# Fitting a minibinder to a STAS domain

How does a small protein hold on to a surface that is greasy in the middle and polar around the edges? Leucine, isoleucine and valine side chains offer nonpolar contact, while nearby acids, amides and backbone groups need either a partner or access to water. This is the problem posed by the target, a STAS domain-containing protein from Planctomycetia. All structures and outcomes here are computational predictions, untested by experiment.

Target sequence: MLNVQTVGSVNVIKVRSALQDECLANARKTVQDCLDKRRFWLILNLHDCPLINSQGLEFIVDSQQDCLARGGRLVVAEPQPLTSEILGVTGIDEQVAVYRDMRGALSDFAR

Starting binder, 69 residues: MRRRRLKRIDWKELGEVFLRAIEEVENEEEEEKLEEALESFRGFFEEEKEKKAFEELEEVLEKKRRRRR

This is the structural model for those sequences.
Amino acid sequence: MLNVQTVGSVNVIKVRSALQDECLANARKTVQDCLDKRRFWLILNLHDCPLINSQGLEFIVDSQQDCLARGGRLVVAEPQPLTSEILGVTGIDEQVAVYRDMRGALSDFAR
Amino acid sequence: MRRRRLKRIDWKELGEVFLRAIEEVENEEEEEKLEEALESFRGFFEEEKEKKAFEELEEVLEKKRRRRR
């Protein structure tokens, strides 16, 4: 399940289940909808996302690239411990900024 | 320019992360989801040594499942 909340110029996408299958399909649609509305500053909040598979990681990379292509960017916030380890092992955290909390993630866009 | 997907993955490190997570889970449904997620990474193991090691890891997970019933 997904929730989108606007904080200033930033859209916060909260993922509330494992980022796979139907949730992932909904996440892809959600990001595309943001881009269609010219919202290119995105935070993907994974606080309530217990698991991510390889397709979920590809989604993160692709979405970041789509934002970059439009002059914005996507960052990840509040990954659970397992997700944080997966992001590190796969090298995603070298391509996409990852923050422990929303304060850090929002501050990234304030610069 | 070639689109970046996942970087070359250290299969041993990834396997250890998933194995530790699976050992901490008491629920068979969650264990199965973790195993499915690990399986999704199989296509990124291109060398035969890595594929065989991945298969060995899956055998450890299956043995663990049997002991839990």
């Amino acid at each position: 399940m997904l929730n989108v909340q606007t904080v200033g110029s930033v859209n916060v996408i909260k993922v509330r289940s494992a980022l796979q299958d139907e949730c992932l399909a909904n996440a892809r649609k959600t990001v595309q909808d943001c881009l269609d509305k010219r919202r290119f500053w995105l935070i993907l909040n994974l606080h309530d996302c217990p698991l991510i598979n390889s397709q979920g990681l590809e989604f993160i990379v692709d979405s970041q690239q789509d934002c970059l292509a439009r002059g914005g960017r996507l960052v990840v916030a509040e990954p659970q411990p397992l997700t944080s380890e997966i992001l590190g092992v796969t090298g995603i955290d070298e391509q996409v900024a990852v923050y422990r909390d929303m304060r850090g993630a929002l501050s990234d866009f304030a610069r | 320019m070639r689109r970046r997907r996942l970087k070359r993955i250290d299969w041993k490190e990834l396997g250890e992360v998933f194995l530790r997570a699976i050992e901490e889970v008491e629920n068979e449904e969650e264990e199965e989801k973790l195993e499915e997620a690990l399986e999704s990474f199989r296509g990124f193991f291109e060398e035969e040594k890595e594929k065989k090691a991945f298969e060995e890891l899956e055998e450890v997970l299956e043995k663990k499942r049997r002991r839990r019933r």

Each trial makes swaps in the reference, meaning the best design so far, and is compared with it. Swaps are always in the binder, and the target's residues are marked as such.

## Trial 1

What happens with leucine in place of Phe18, tyrosine in place of Ala37 and lysine in place of Phe41? Phe18, in helix 1, rests on target Ile86. In helix 2, Ala37 meets target Leu51, and Phe41 lies against target Asn53, Ser54 and Leu57.

Result: Computed binding falls sharply, and no reliable bound arrangement emerges. Lysine may bring a charge into a sheltered spot, and tyrosine may overfill the space alanine occupied.

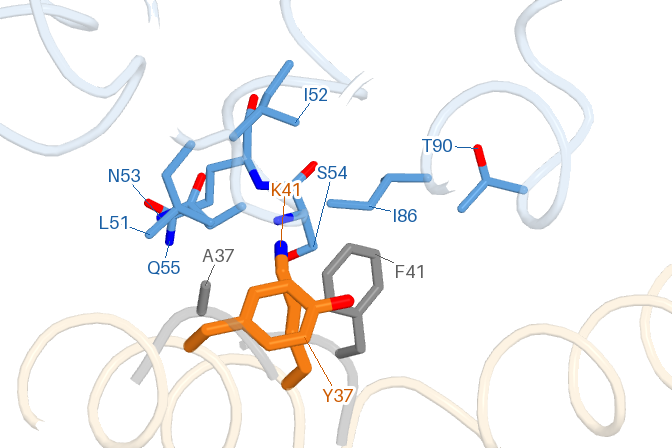
Tyrosine at 37 and lysine at 41, overlaid on the earlier pose near target Leu51, Asn53 and Ile86, with old side chains gray, new ones orange and target residues blue. Here and below, any dashes link polar atoms that lie close in one sampled model; some don't hold up in repeat predictions, and the text doesn't count them.

## Trial 2

Does lysine in place of both Arg3 and Arg5 matter? In the opening loop, Arg3 has no lasting partner, while Arg5 forms salt bridges with target Glu58 and Asp62.

Result: The swaps are predicted to be tolerated, with essentially no change, and the reference stays. Lys3 remains unengaged, and Lys5 loses the bridges and only grazes target Gln95. These exposed charge pairs may contribute little.

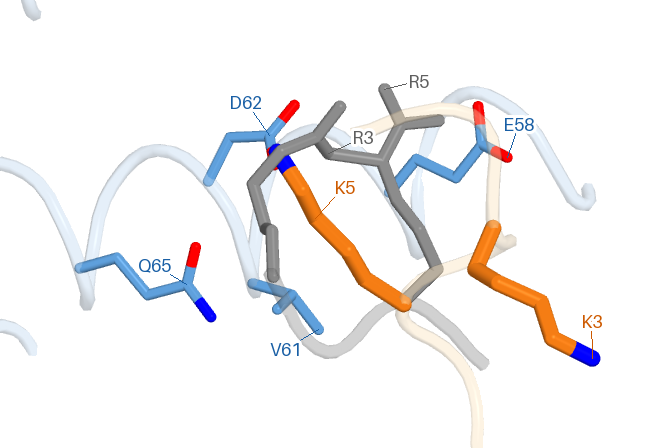
Lysines at 3 and 5, shown with target Glu58, Val61, Asp62 and Gln65.

## Trial 3

How does helix 2 respond to tryptophan in place of Leu34 and threonine in place of Phe41? Leu34 brushes target Leu51 and Leu82, and Phe41 covers target Asn53, Ser54 and Leu57.

Result: The variant is predicted to bind far worse, and its placement is uncertain. Threonine probably leaves much of the ring's space empty, though the bulky tryptophan could also interfere.

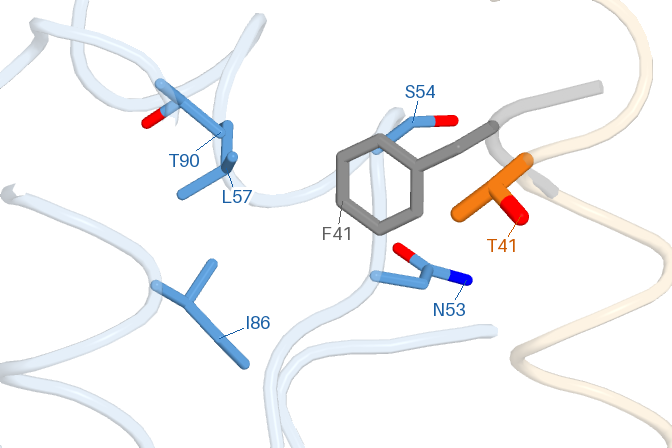
Threonine at 41, overlaid on the earlier pose near target Asn53, Ser54 and Leu57.

## Trial 4

What if threonine in place of Phe41 comes with threonine in place of Arg4? The loop residue Arg4 makes only glancing contact with target Val61 and Gln95, while Phe41 sits against target Asn53, Ser54 and Leu57.

Result: Computed binding again drops steeply, with no dependable complex. Threonine at 41 is common to this trial and the previous one, making loss of the ring the likelier cause.

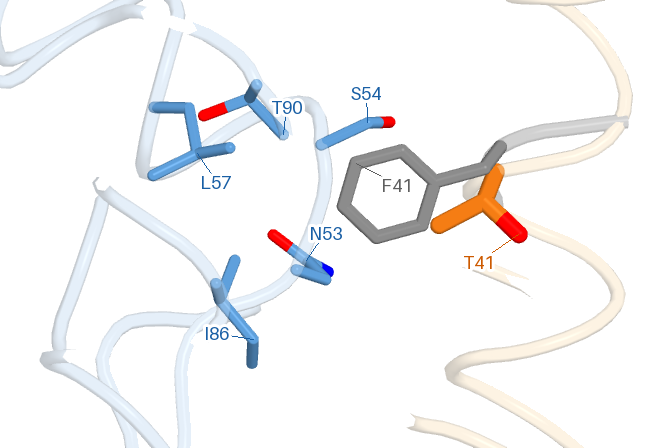
Threonine at 41 on the earlier pose, with target Ser54, Leu57, Ile86 and Thr90.

## Trial 5

What follows from proline in place of Ala37 and methionine in place of Phe44? These helix 2 residues touch target Leu51 and Ser54, respectively.

Result: The pair is predicted to be severely damaging, leaving no convincing bound structure. Proline lacks the backbone NH that a helix uses for hydrogen bonding and may distort helix 2. Losing the ring at 44 could add to the cost.

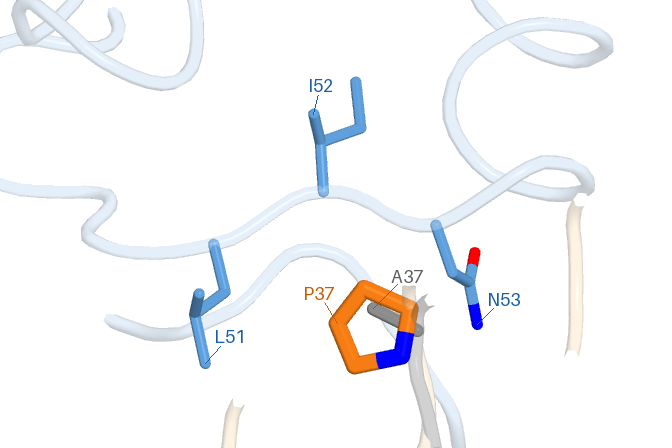
Proline at 37 beside target Leu51, Ile52 and Asn53.

## Trial 6

Consider lysine in place of Arg3, alanine in place of Leu34 and arginine in place of Ala37. Arg3 has no regular partner, Leu34 skims target Leu51 and Leu82, and Ala37 rests on that same Leu51. Which way does the prediction move?

Result: Affinity is expected to be greatly reduced, and the binder finds no clear seat. Lysine at 3 was tolerated earlier, so suspicion falls on helix 2. Arginine may crowd position 37, while alanine at 34 removes nonpolar bulk.

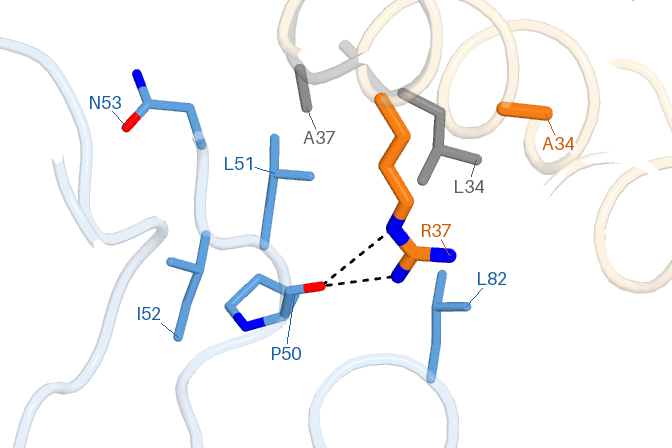
Arginine at 37 and alanine at 34 near target Leu51, Asn53 and Leu82.

## Trial 7

What do serine in place of Lys7 and glutamine in place of Phe41 do? Lys7 forms a salt bridge from the loop to target Glu94, and Phe41 contacts target Asn53, Ser54 and Leu57.

Result: This variant is far inferior by the score and has no trustworthy placement. A flexible amide is probably a poor substitute for a broad ring, although the change at 7 cannot be judged separately.

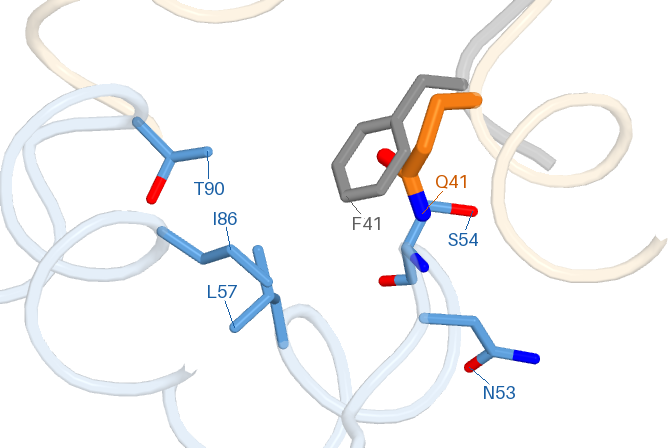
Glutamine at 41, overlaid on the earlier pose near target Asn53, Ser54 and Leu57.

## Trial 8

How does the design fare with leucine in place of Phe18, asparagine in place of Glu36 and tyrosine in place of Phe41? Phe18 touches target Ile86, Glu36 in helix 2 has no consistent partner, and Phe41 lies on target Asn53, Ser54 and Leu57.

Result: Computed binding goes up, and all three swaps enter the reference. Tyr41 keeps the ring's contacts and adds a hydrogen bond to the backbone of target Ile52. Asn36 hydrogen bonds to target Gln20, Asp21 and Asn53, and the binder's Lys33 gains a backbone hydrogen bond with that Gln20. Leu18 only grazes target Ile86.

The new polar network is a plausible source of the gain, since a neutral amide should suit the acidic target Asp21 better than glutamate does. No swap is tested alone, however.

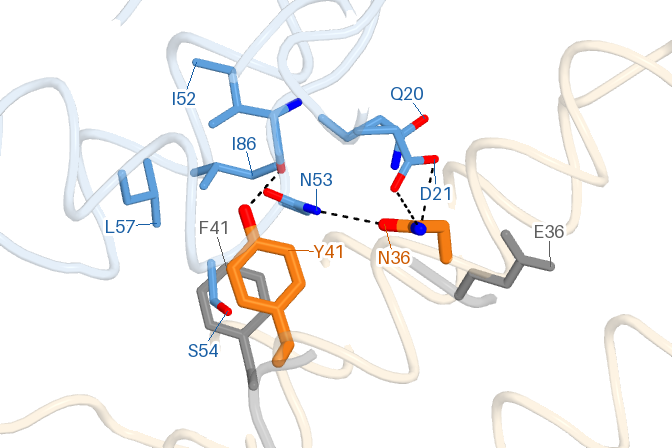
Tyrosine at 41 and asparagine at 36 with target Gln20, Asp21, Ile52 and Asn53.

## Trial 9

What is the effect of lysine in place of Glu13 and glutamine in place of Lys33? Glu13, in helix 1, leans on target Val89. Lys33, in helix 2, touches target Ala18 and Gln20 and has a backbone hydrogen bond with the latter.

Result: The pair is predicted to be advantageous, and both swaps are carried forward. Lys13 still meets target Val89, while Gln33 keeps only the backbone bond. The contacts do not explain the gain, though a positive charge at 13 may suit the region around target Glu85.

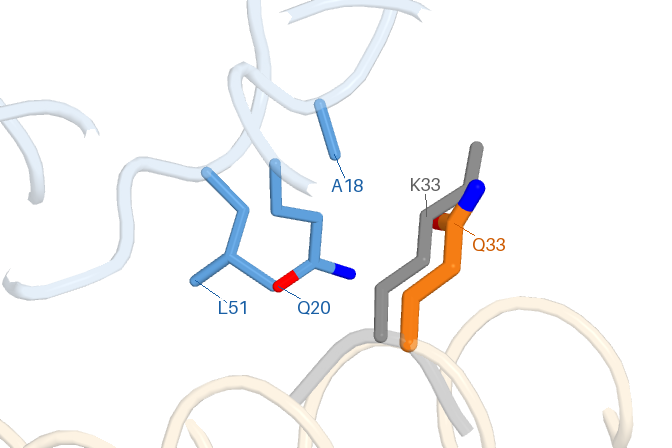
Glutamine at 33 near target Ala18, Gln20 and Leu51.

## Trial 10

What comes of arginine in place of Tyr41 and threonine in place of Phe44? Tyr41 bonds to the backbone of target Ile52 and contacts target Asn53, Ser54, Leu57 and Ile86. Phe44 rests on target Ser54.

Result: Predicted binding is far worse, with no well-defined complex. Arginine can donate hydrogen bonds, but its charge is probably unwelcome beside leucine and isoleucine. Helix 2 also loses two aromatic rings at once.

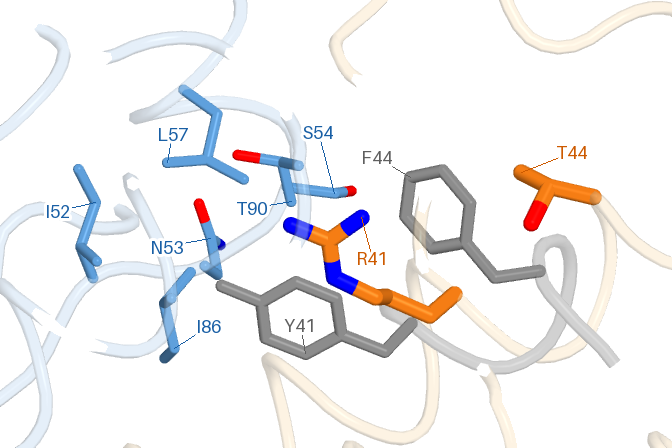
Arginine at 41 and threonine at 44, overlaid on the earlier pose near target Ile52, Ser54 and Leu57.

## Trial 11

How do phenylalanine in place of Ala21 and lysine in place of Ser40 affect the fit? Ala21, in helix 1, touches target Leu82. Ser40, in helix 2, sits against target Asn53 and hydrogen bonds with target Ser54.

Result: The swaps are expected to reduce affinity drastically, and no credible docking remains. Both put a large side chain where a small one lay close to the target, so either could push the surfaces apart.

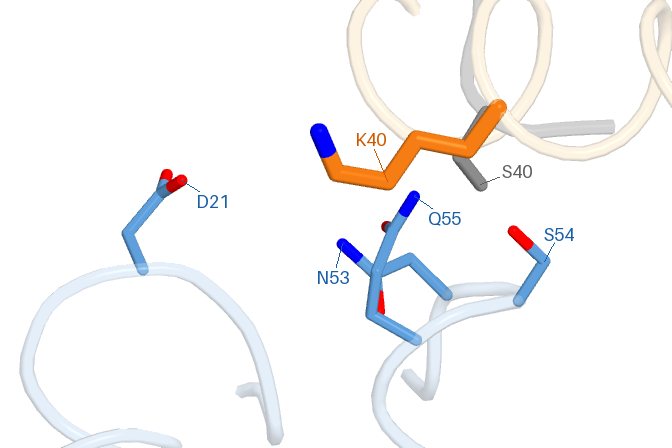
Lysine at 40, overlaid on the earlier pose near target Asp21, Asn53, Ser54 and Gln55.

## Trial 12

Take glutamine in place of Lys7, aspartate in place of Val17 and histidine in place of Gln33. In this reference Lys7 has no steady partner, Val17 in helix 1 lies against target Glu85, and Gln33 has its backbone bond with target Gln20. What would you expect?

Result: Computed binding goes far down, and the binder's position becomes unclear. Repulsion between Asp17 and target Glu85 is a reasonable suspect, though the other swaps may contribute.

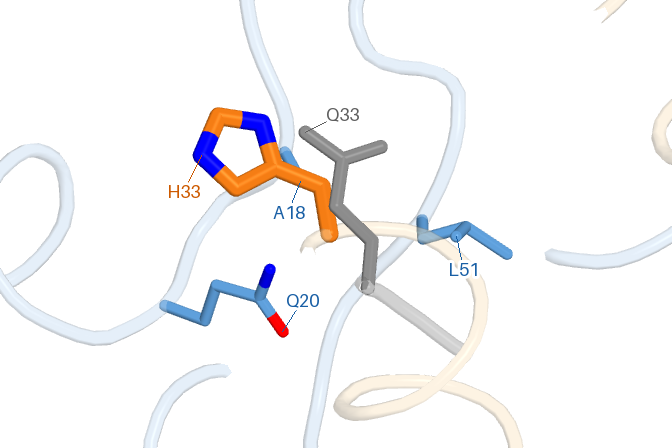
Histidine at 33 beside target Ala18, Gln20 and Leu51.

## Trial 13

What about tyrosine in place of Val17 and glutamate in place of Ala37? Val17 touches target Glu85, and Ala37 now meets target Leu51 and Asn53.

Result: The variant is predicted to bind much worse. Tyr17 reaches target Leu82, Glu85 and Ile86, and the binder's Glu24 replaces Ala21 against that Leu82. Glu37 keeps target Asn53 but loses target Leu51. The ring may shift helix 1, and glutamate likely fits poorly in alanine's niche. A side chain that touches more does not necessarily make a better design.

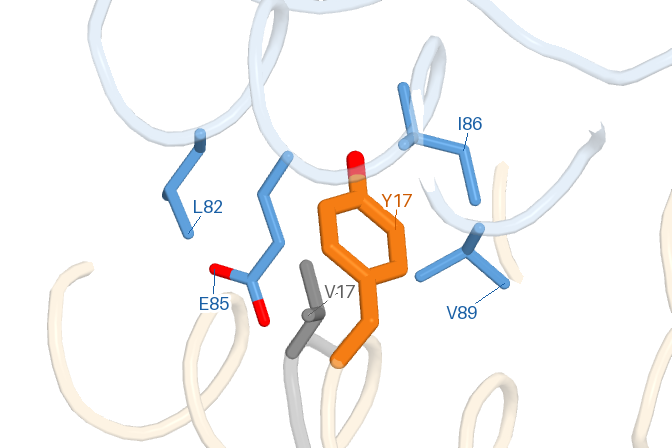
Tyrosine at 17 with target Leu82, Glu85, Ile86 and Val89.

## Trial 14

How does the prediction respond to leucine in place of Val17 and glutamine in place of Ser40? Val17 rests on target Glu85, while Ser40 touches target Asn53 and hydrogen bonds with target Ser54.

Result: The combination is predicted to be highly damaging, and the bound arrangement is unresolved. Glutamine may be too long to reproduce serine's close bonds. Leucine's own effect cannot be separated from that.

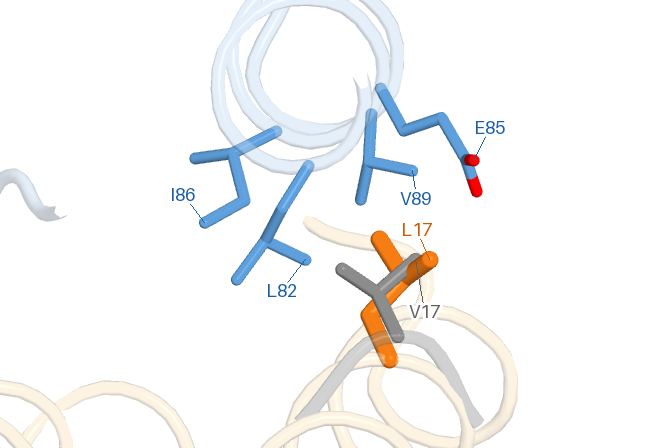
Leucine at 17 near target Leu82, Glu85, Ile86 and Val89.

## Trial 15

What changes with serine in place of Arg4 and isoleucine in place of Val17? Arg4 now only brushes target Gln65, and Val17 contacts target Glu85.

Result: The pair is expected to enhance affinity and joins the reference. Ile17 keeps target Glu85 and also reaches target Val89, as does the binder's Leu14. Ser4 has no lasting contact, but the binder's Met1 settles on target Leu57 and Glu58. Isoleucine retains valine's branching near the backbone and adds a carbon, which may improve the fit. The rearranged loop could matter as well.

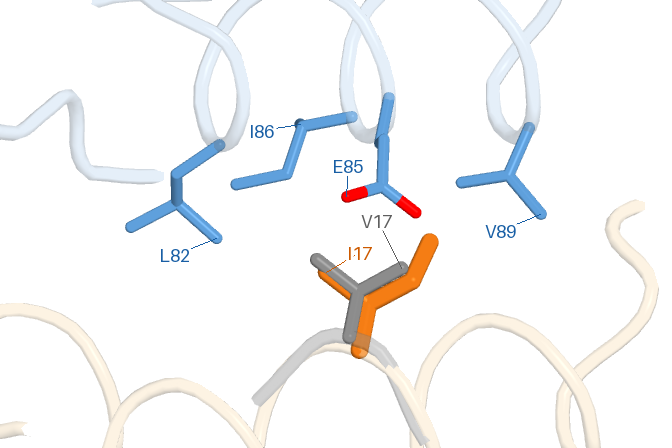
Isoleucine at 17 among target Leu82, Glu85, Ile86 and Val89.

## Trial 16

What happens with threonine in place of Ser40, phenylalanine in place of Tyr41 and alanine in place of Val60? Ser40 hydrogen bonds with target Ser54, and Tyr41 with the backbone of target Ile52. Val60, in helix 3, has no regular target contact.

Result: Computed binding falls a long way, with no reliable complex. Phenylalanine gives up the hydroxyl, but it supported a bound structure in the starting design, so that loss seems an incomplete explanation. Threonine's extra methyl may crowd position 40, and alanine at 60 could loosen the binder's fold.

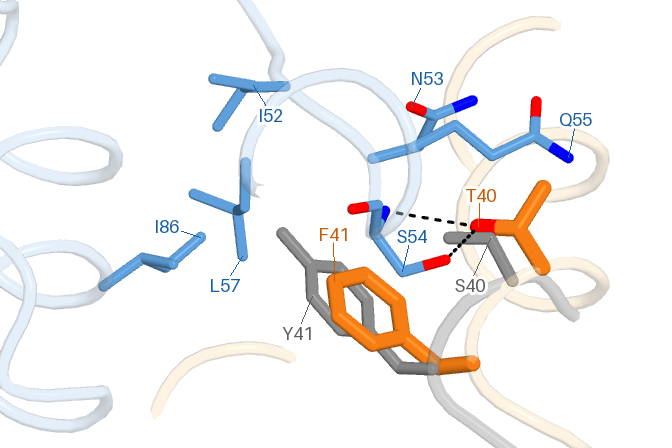
Phenylalanine at 41 and threonine at 40 near target Ile52, Asn53, Ser54 and Leu57.

## What this target wants

The best design is the reference from trial 15, which carries Ser4, Lys13, Ile17, Leu18, Gln33, Asn36 and Tyr41. It is predicted to bind far better than the starting design, with a confidently modelled interface.

Final sequence: MRRSRLKRIDWKKLGEILLRAIEEVENEEEEEQLENALESYRGFFEEEKEKKAFEELEEVLEKKRRRRR

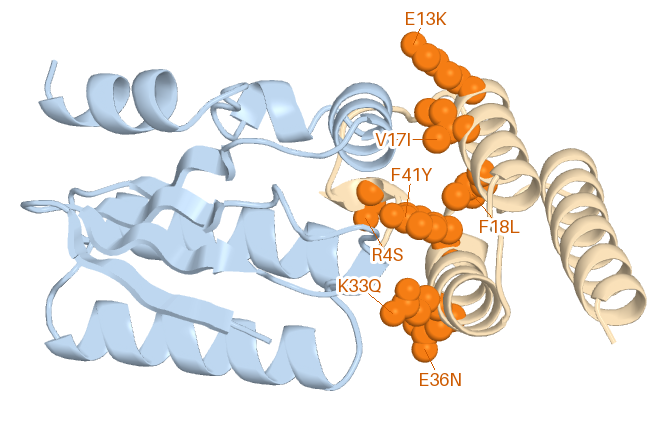
The whole final complex, with the target pale blue, the binder pale orange and side chains that differ from the start as orange spheres.

The predictions favor a closely fitted helix 2. Binder position 41 suits an aromatic ring against target Asn53, Ser54, Leu57 and Ile86, with tyrosine also bonding to the backbone of target Ile52. Small residues, Ala37 and Ser40, lie close to target Leu51, Asn53 and Ser54, and a neutral amide at 36 pairs with target Asp21 and Asn53.

Along helix 1, the predictions favor isoleucine at 17 against target Glu85 and Val89, and they retain the small Ala21 against target Leu82. In the opening loop, Met1, Leu6 and Ile9 cover target Leu57, Val61, Thr90 and Ile92. Salt bridges from Arg5, Lys7 and Arg20 line the rim, though those of Arg5 appear dispensable.

The predictions argue against nonaromatic polar or charged residues at 41, anything larger at 37 or 40, proline within helix 2, and an acid or a bulky ring at 17. Because every trial combines swaps, these preferences are inferences, firmest where a pattern recurs.